# Designing a minibinder against a CopZ zinc binding domain-containing protein

The target is a CopZ zinc binding domain-containing protein from Anatilimnocola.

Target sequence: MNKAFTREPDADDVLCPKCGASGDAVPEAAVSSYVSAELRKKLSDTVYFCSTTSCPVAYFDAMEGAIEAAALNQPIYPKDPAAPICGCFGFKLEDIEDDAAEAVPRRIRELLAKSKSPAAHCSSAAPNGRCCLPEVQRLYFRLKSQASRG

Starting binder: NQEDIYLLMQIIYEDIYEELRRVERRVSRIRRRRKDDEEAEEEEKELEEEIEKVEKKMRYMMKIMMGMDPSDEEEGIDPEDLKIFEKIAKLMEQ

Predicted starting complex, target first:
């Protein structure tokens, strides 16, 4: 039986103390890119990212500690939609919108070509420490579908 | 038509993406709670194998979107999923 298709709710989820969304653990290198060393001391060892656009909390821990996006070293996607989705190559939501408005997704193709070793860099440059390509492609299909419907 | 194909690809990709996110969360939680190594190690290995299967599906769909040949990703994809993906690939060719 494939466990991915029978997954049950997990009571151990770590929830954002403001909006209640569950978070995923973030590599320390990614946290360090956005959170000052002084603020980092206020959170426990494992840090989670809140990806809810409208929520002011960016990073939190299992002890209800939280750091708001306004206190970070730099703007952070998706709280600031103009911030890079992944800092490796400065790829932004605007680039995806432009690709969706054109016949060929040339910017996303270029990103794919540049990303031959992005995993280590994404683990330090992305807000959640994960490769941005899945999210970029997901957003592209969403925007392309919306544009085709008028 | 092309509009319907893009919507279909969006729906399918969103489902695969959410599957990836669910498995990644499970791995993260297991790594946090490891005290008795054997049972947790076994579950983590199973979940990592699930991640690899989901990643193949994502690469397949990504290659279709880019106009690339996805055949090198077919091994390991569940036959029922592959059947659906092949139909999408044909629709994209027209």
């Amino acid at each position: 039986m494939n466990k991915a298709f029978t997954r049950e709710p997990d009571a151990d989820d770590v929830l954002c103390p403001k909006c209640g969304a569950s978070g995923d653990a973030v590599p320390e290198a990614a946290v360090s890119s956005y959170v000052s060393a002084e603020l980092r001391k206020k959170l426990s060892d494992t840090v989670y990212f809140c990806s809810t656009t409208s929520c002011p909390v960016a990073y939190f821990d299992a002890m209800e500690g939280a750091i708001e996006a306004a206190a970070l070293n730099q703007p952070i996607y998706p709280k600031d939609p103009a911030a890079p989705i992944c800092g490796c190559f400065g790829f932004k939501l605007e680039d995806i919108e432009d690709d969706a408005a054109e016949a060929v997704p040339r910017r996303i193709r270029e990103l794919l070509a540049k990303s031959k070793s992005p995993a280590a860099h994404c683990s330090s440059a992305a807000p959640n420490g994960r490769c941005c390509l899945p999210e970029v492609q997901r957003l592209y299909f969403r925007l392309k579908s919306q544009a085709s419907r008028g | 038509n092309q509009e319907d194909i893009y919507l279909l690809m969006q729906i399918i990709y969103e489902d695969i993406y959410e599957e990836l996110r669910r498995v990644e969360r499970r791995v993260s939680r297991i790594r946090r709670r490891r005290k008795d190594d054997e049972e947790a190690e076994e579950e983590e290995k199973e979940l990592e194998e699930e991640i690899e299967k989901v990643e193949k599906k994502m690469r397949y769909m990504m290659k279709i979107m880019m106009g690339m040949d996805p055949s090198d990703e077919e091994e390991g994809i569940d036959p029922e999923d592959l059947k659906i993906f092949e139909k999408i690939a044909k629709l994209m060719e027209q």

All structures and binding effects here are computed, not measured.

## Trial 1: Ser28Gln + Arg59Thr

Problem: Binder Ser28, in helix 1, only grazes target Ala25, while Arg59 in helix 2 has no lasting target contact. How should Ser28Gln + Arg59Thr affect complex formation?

Solution: Complex formation is predicted to be favoured, and this becomes the current lead. Gln28 packs against Ala25, Thr59 stays off the target, and binder Met62 gains contacts with target Pro105, Tyr140 and Phe141. Glutamine's longer reach may help, though the substitutions are not tested separately.

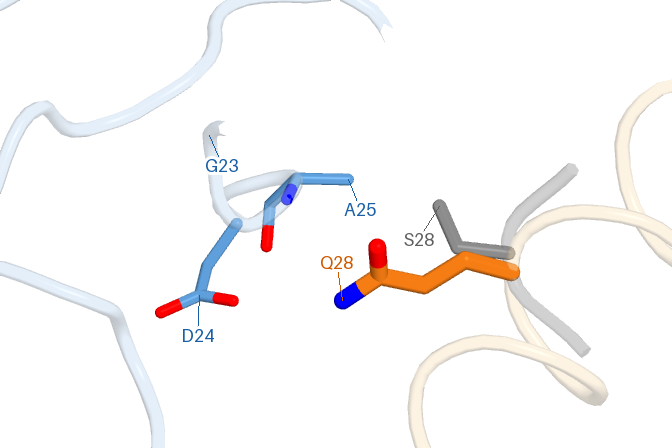
Ser28Gln beside target Gly23, Asp24 and Ala25, with the old side chain gray, the new one orange and target residues blue. Here and below, any dashes link polar atoms that lie close in one sampled model; the description keeps to bonds found in a majority of the models.

## Trial 2: Glu3Arg + Arg25Lys

Problem: In binder helix 1, Glu3 rests on target Ser148, and Arg25 brushes target Ser22 and Asp24. Is Glu3Arg + Arg25Lys going to bind worse?

Solution: No, about equally in the prediction, so the lead stands. Arg3 also reaches target Arg149, while Lys25 hydrogen-bonds to Ser22 and the Gly23 backbone and forms a salt bridge with Asp24. Binder Arg29 loses its bridge to target Asp10, perhaps cancelling the gains.

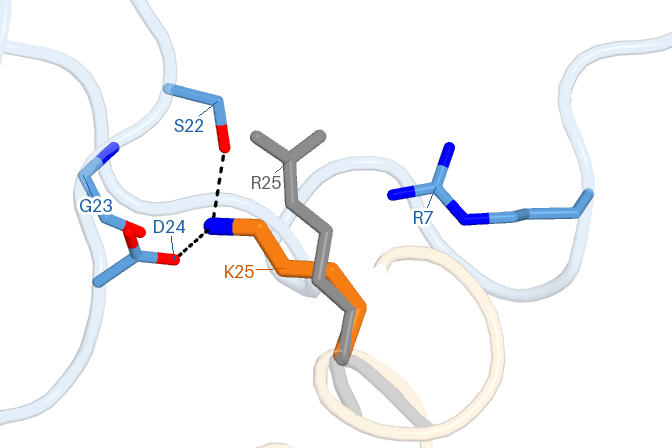
Arg25Lys with target Arg7, Ser22, Gly23 and Asp24.

## Trial 3: Glu3Lys + Met66Leu

Problem: Binder Glu3 touches target Ser148. Met66, in helix 2, packs against target Pro105 and Arg109, its backbone hydrogen-bonding to the latter. What happens with Glu3Lys + Met66Leu?

Solution: Predicted binding gets weaker, and both are dropped. Lys3 hardly reaches Ser148. Leu66 picks up target Ile108 and Tyr140, but binder Met62 loses Pro105 and Ile108. Branched leucine may crowd a patch that flexible methionines share more easily.

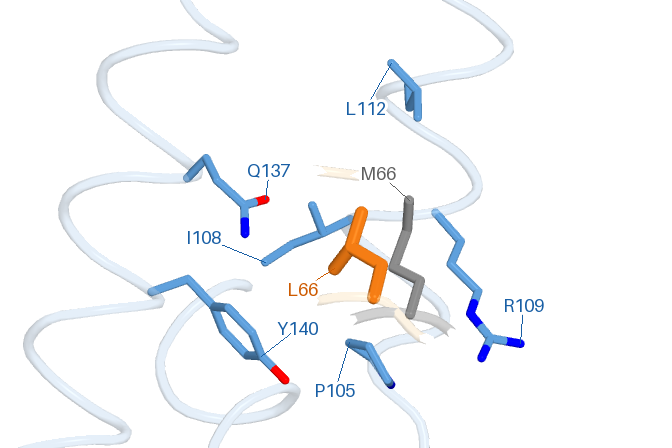
Met66Leu with target Pro105, Ile108, Arg109 and Tyr140.

## Trial 4: Gln10Pro

Problem: Binder Gln10, in helix 1, lies against target Phe141, Arg142 and Ser145 and hydrogen-bonds to the serine. Predict the effect of Gln10Pro.

Solution: Complex formation is predicted to be strongly disfavoured, so Gln10 stays. Pro10 keeps Phe141 and Ser145 but loses Arg142 and the hydrogen bond, and binder Glu3 leaves target Ser148. Lacking a backbone NH, proline probably also distorts the helix.

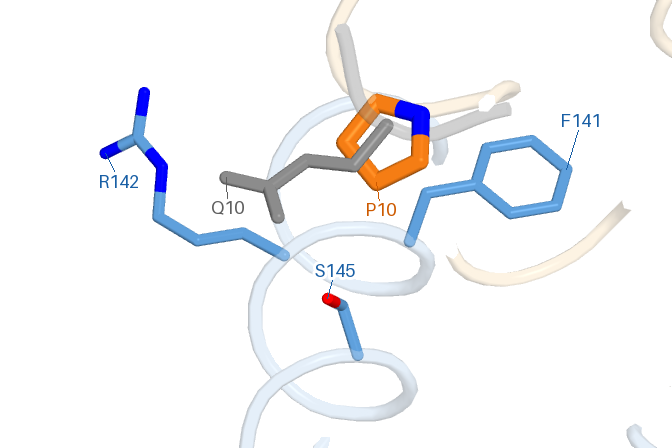
Gln10Pro with target Phe141, Arg142 and Ser145.

## Trial 5: Leu7Glu + Glu24Gln

Problem: In binder helix 1, Leu7 skims target Ser145, and Glu24 forms a salt bridge with target Arg130. Will Leu7Glu + Glu24Gln bind worse?

Solution: No, modelled binding is about equal, and the lead is unchanged. Glu7 forms a salt bridge with target Arg149, while Gln24 touches Arg130 without the charge pairing. Binder Arg29 also loses its bridge to target Asp10. The two substitutions could be individually neutral or could offset each other.

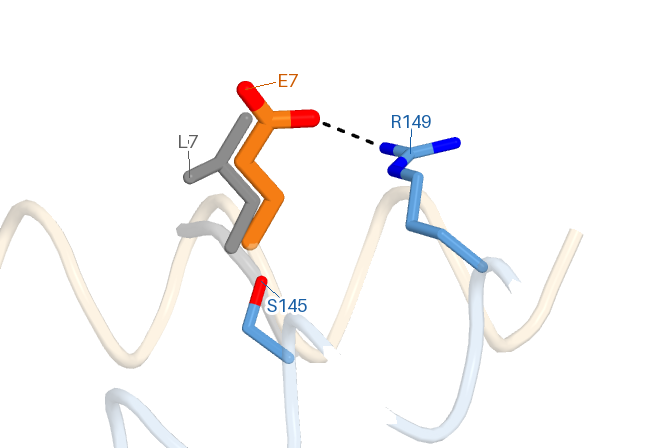
Leu7Glu with target Ser145 and Arg149.

## Trial 6: Arg32Glu + Met66Phe

Problem: Binder Arg32, in helix 1, hydrogen-bonds to the backbone of target Asp12, and Met66 sits on target Pro105 and Arg109. What does Arg32Glu + Met66Phe do?

Solution: Binding is expected to weaken, so neither is kept. Glu32 bonds to target Tyr48 instead. Phe66 adds target Ile108 and Tyr140, while binder Met62 loses both, plus Pro105. The ring may displace its neighbour, although putting an acid near the target's aspartate-rich loop could also hurt.

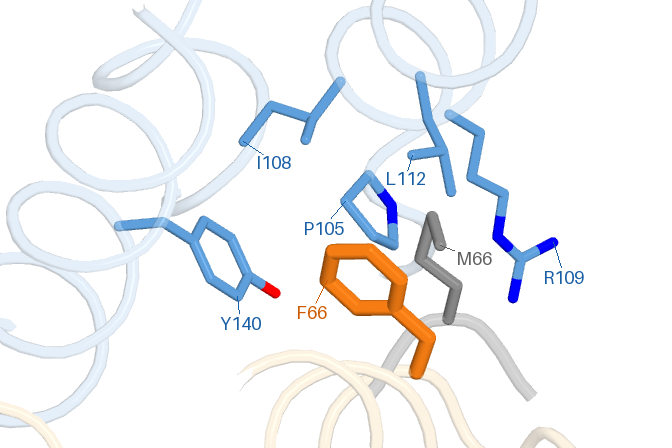
Met66Phe with target Pro105, Ile108, Arg109 and Tyr140.

## Trial 7: Glu3Arg + Met66Leu

Problem: Binder Glu3 contacts target Ser148, and Met66 contacts target Pro105 and Arg109. Predict the outcome of Glu3Arg + Met66Leu.

Solution: The complex is predicted to be disfavoured, and the lead stays. Arg3 only skims Ser148 and target Arg149. Leu66 again adds target Ile108 and Tyr140, while binder Met62 loses Pro105, Tyr140 and Phe141. Since Glu3Arg was part of a neutral pair in trial 2, leucine is the likelier cause.

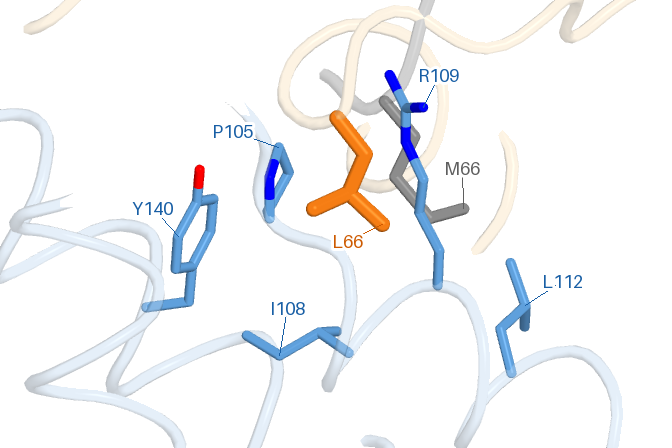
Met66Leu with target Pro105, Ile108, Arg109, Leu112 and Tyr140.

## Trial 8: Asp72Glu

Problem: Asp72 sits in a binder loop with no persistent target contact. Is Asp72Glu going to bind worse?

Solution: No, the prediction is about the same, and Asp72 remains. Glu72 just reaches target Lys116, and binder Met62 loses target Pro105. A slightly longer acid at the edge of the interface seems to matter little.

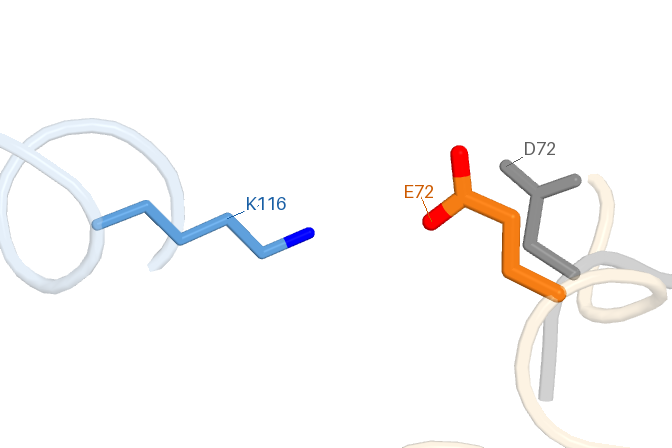
Asp72Glu with target Lys116.

## Trial 9: Tyr6Phe + Tyr17Gln

Problem: In binder helix 1, Tyr6 lies across target Lys144, Ser145 and Ser148. Tyr17 packs against target Pro134 and Arg138 and hydrogen-bonds to Glu135. What happens with Tyr6Phe + Tyr17Gln?

Solution: Predicted binding gets much weaker, and the pair is discarded. The binder shifts: Phe6 moves onto target Phe141, Gln17 keeps only Pro134, and binder Gln10 loses its packing on Phe141, Arg142 and Ser145. Tyr17's ring and hydroxyl plausibly anchor the helix, but either substitution could drive the shift.

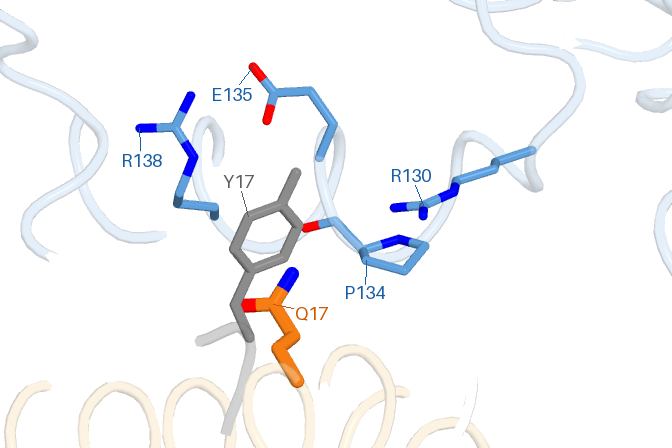
Tyr17Gln with target Pro134, Glu135 and Arg138.

## Trial 10: Glu24Gln

Problem: Binder Glu24 packs against target Arg130 and pairs with its charge. Predict the outcome of Glu24Gln alone.

Solution: Complex formation is predicted to be favoured, making this the current lead. Gln24 gives up the salt bridge but still touches Arg130, and binder Gln28 gains hydrogen bonds to Arg130 and the target's Gly23 backbone. Removing the charge may free the arginine for other partners. In hindsight, Leu7Glu probably masked this benefit in trial 5.

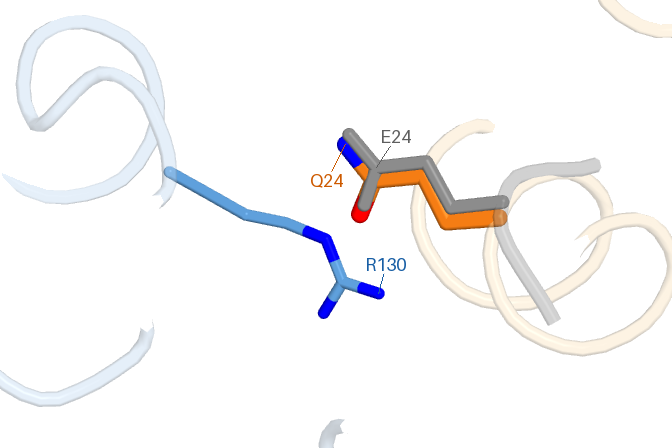
Glu24Gln with target Arg130.

## Trial 11: Arg21His + Met62Asp

Problem: Binder Arg21, in helix 1, forms a salt bridge with target Asp24, close to the like-charged Arg130. Met62, in helix 2, nestles among target Pro105, Ile108, Gln137, Tyr140 and Phe141. Will Arg21His + Met62Asp bind worse?

Solution: Yes, far worse in the model, so both are rejected. The binder repositions, and His21 scarcely meets Asp24. Asp62 hydrogen-bonds to Gln137 and touches target Leu112 but abandons the other packing. A short, charged side chain probably suits this hydrophobic patch poorly, and the lost salt bridge may add to the cost.

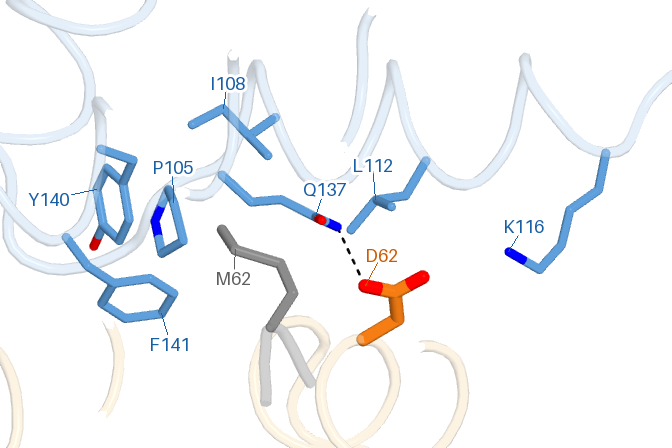
Met62Asp with target Pro105, Ile108, Leu112, Gln137, Tyr140 and Phe141.

## Trial 12: Tyr6Asp + Tyr13Leu

Problem: Binder Tyr6 covers target Lys144, Ser145 and Ser148. Tyr13, also in helix 1, packs against target Gln137, Arg138 and Phe141 and hydrogen-bonds to Gln137. What follows from Tyr6Asp + Tyr13Leu?

Solution: Computed binding weakens, and the lead holds. Asp6 touches Ser145 and hydrogen-bonds to Ser148 but leaves Lys144. Leu13 loses Arg138 and the hydrogen bond. Both side chains shrink, so poorer coverage of the target helix is plausible, though neither can be singled out.

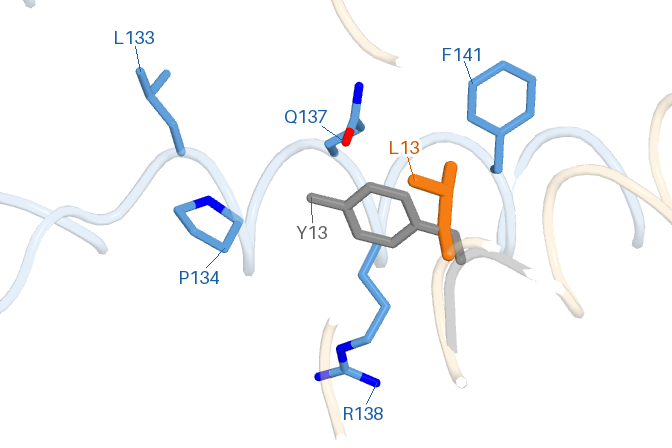
Tyr13Leu with target Gln137, Arg138 and Phe141.

## Trial 13: Tyr6Ser + Gln24Tyr

Problem: Binder Tyr6 spans target Lys144, Ser145 and Ser148, while Gln24 leans on target Arg130. Predict the outcome of Tyr6Ser + Gln24Tyr.

Solution: Complex formation is predicted to be heavily disfavoured, and neither carries forward. Ser6 retains only Ser145. Tyr24 still meets Arg130, but binder Gln28 loses its hydrogen bond there, as does Tyr13 with target Gln137. Serine may offer too little contact, or the new ring may disturb the polar network.

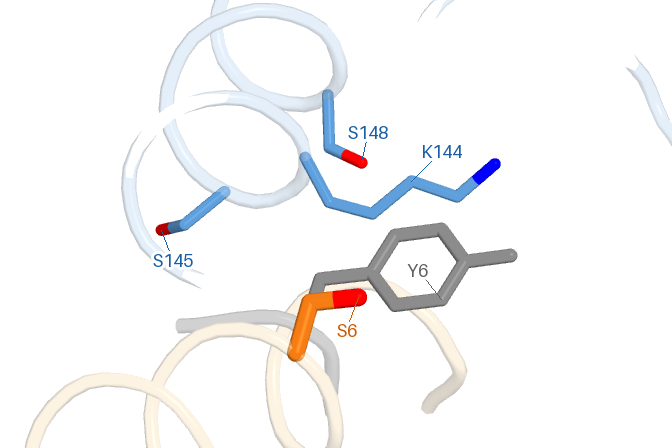
Tyr6Ser with target Lys144, Ser145 and Ser148.

## Trial 14: Gln28Tyr

Problem: Binder Gln28 now packs against target Asp24 and Ala25 and hydrogen-bonds to Arg130 and the backbone of Gly23 and Ala25. Is Gln28Tyr going to bind worse?

Solution: Yes, much worse by prediction, so Gln28 stays. Tyr28 keeps only the packing on Ala25. Glutamine's flexible amide can both donate and accept hydrogen bonds, which probably suits this target loop better than a bulky ring.

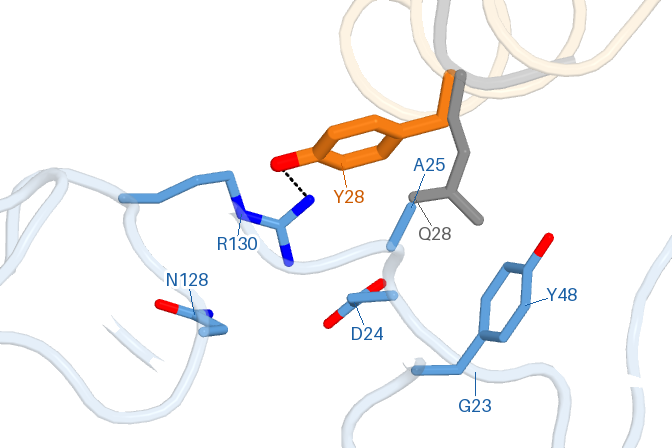
Gln28Tyr with target Gly23, Asp24, Ala25 and Arg130.

## Trial 15: Tyr13Met + Met68Glu

Problem: Binder Tyr13 hydrogen-bonds to target Gln137 and packs against it, Arg138 and Phe141. Met68, in a binder loop, rests on target Arg109. What happens with Tyr13Met + Met68Glu?

Solution: Predicted binding improves, and this becomes the current lead. Met13 keeps only the Gln137 and Phe141 packing, and Glu68 merely brushes Arg109. Binder Met58 gains Gln137 and Met61 gains Phe141, though Gln24 and Gln28 let go of target Arg130.

Flexible methionine may let helix 2 settle closer, or glutamate may suit the nearby positive charge. Leu13 touched the same residues in trial 12, so those contacts alone do not explain the gain.

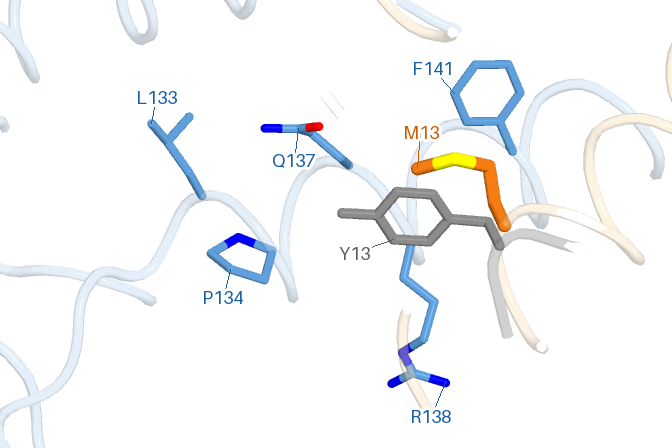
Tyr13Met with target Gln137, Arg138 and Phe141.

## Trial 16: Tyr6Asp + Met65Tyr

Problem: Binder Tyr6 contacts target Lys144, Ser145 and Ser148. Met65, in helix 2, packs against target Pro105, Tyr140, Phe141 and Lys144. Predict the effect of Tyr6Asp + Met65Tyr.

Solution: Complex formation is predicted to be essentially unaffected, leaving the lead in place. Asp6 touches Lys144 and hydrogen-bonds to Ser148, while Tyr65 keeps Tyr140 and Phe141. Polar and aromatic contacts may compensate for lost packing. Tyr6 appears replaceable here, which hints that Leu13 contributed to trial 12's decline.

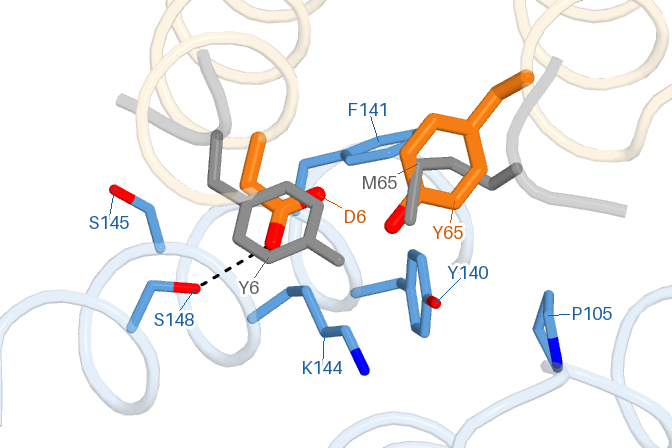
Met65Tyr and Tyr6Asp with target Pro105, Tyr140, Phe141, Lys144, Ser145 and Ser148.

## Trial 17: Met9Leu

Problem: Binder Met9, in helix 1, sits against target Phe141. Will Met9Leu bind worse?

Solution: No, it is predicted to bind about equally, and Met9 is retained. Leu9 makes the same contact, suggesting that either medium-sized hydrophobic side chain can cover this ring.

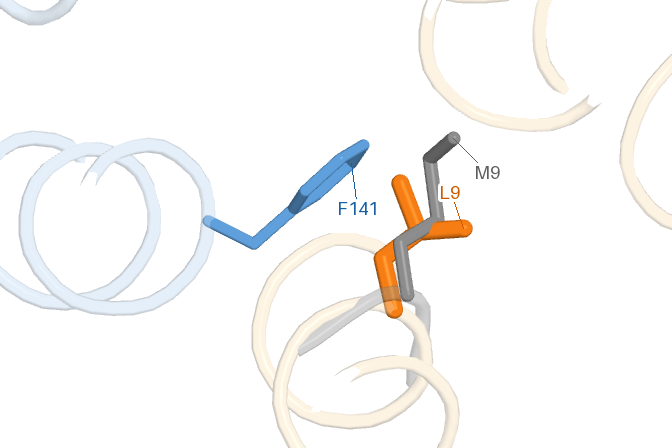
Met9Leu with target Phe141.

## The final design

The best design comes from trial 15 and carries Glu24Gln + Ser28Gln + Arg59Thr + Tyr13Met + Met68Glu. It is predicted to bind far better than the starting binder, with a confidently modelled interface.

Final sequence: NQEDIYLLMQIIMEDIYEELRRVQRRVQRIRRRRKDDEEAEEEEKELEEEIEKVEKKMTYMMKIMMGEDPSDEEEGIDPEDLKIFEKIAKLMEQ

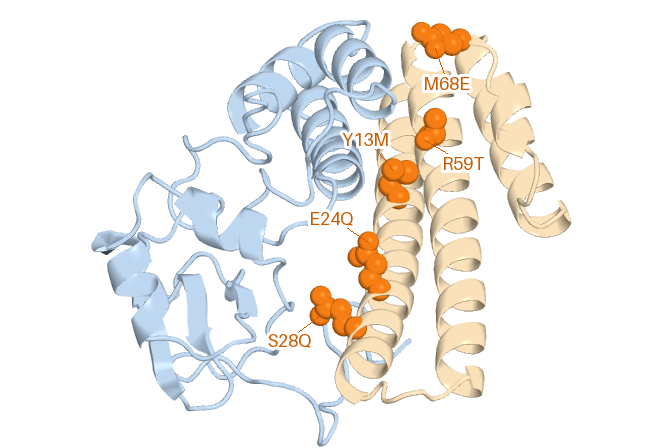
The final complex, with the target pale blue, the binder pale orange and side chains that differ from the start as orange spheres.

## What this target wants

The predictions favour flexible hydrophobic side chains around target Pro105, Ile108, Tyr140 and Phe141. Binder methionines 9, 13, 61, 62, 65 and 66 cover this surface. Leucine is tolerated at 9, as is tyrosine at 65 alongside Asp6. Variants with aspartate at 62, or leucine or phenylalanine at 66, fare worse, though each carries a second substitution.

Along the target helix, the favoured designs keep binder Gln10 hydrogen-bonded to Ser145, Tyr17 against Pro134, Glu135 and Arg138, and the untested Glu14 paired with Arg138 and Arg142. Position 6 takes tyrosine or, in one setting, aspartate.

Near target Asp24, Ala25 and Arg130, the predictions favour neutral glutamines at binder positions 24 and 28, with Arg21 supplying a salt bridge. The clearest things to avoid are proline at 10 and tyrosine at 28. Extra salt bridges at the margins, from binder positions 7 or 25, bring no predicted gain in the pairs tried.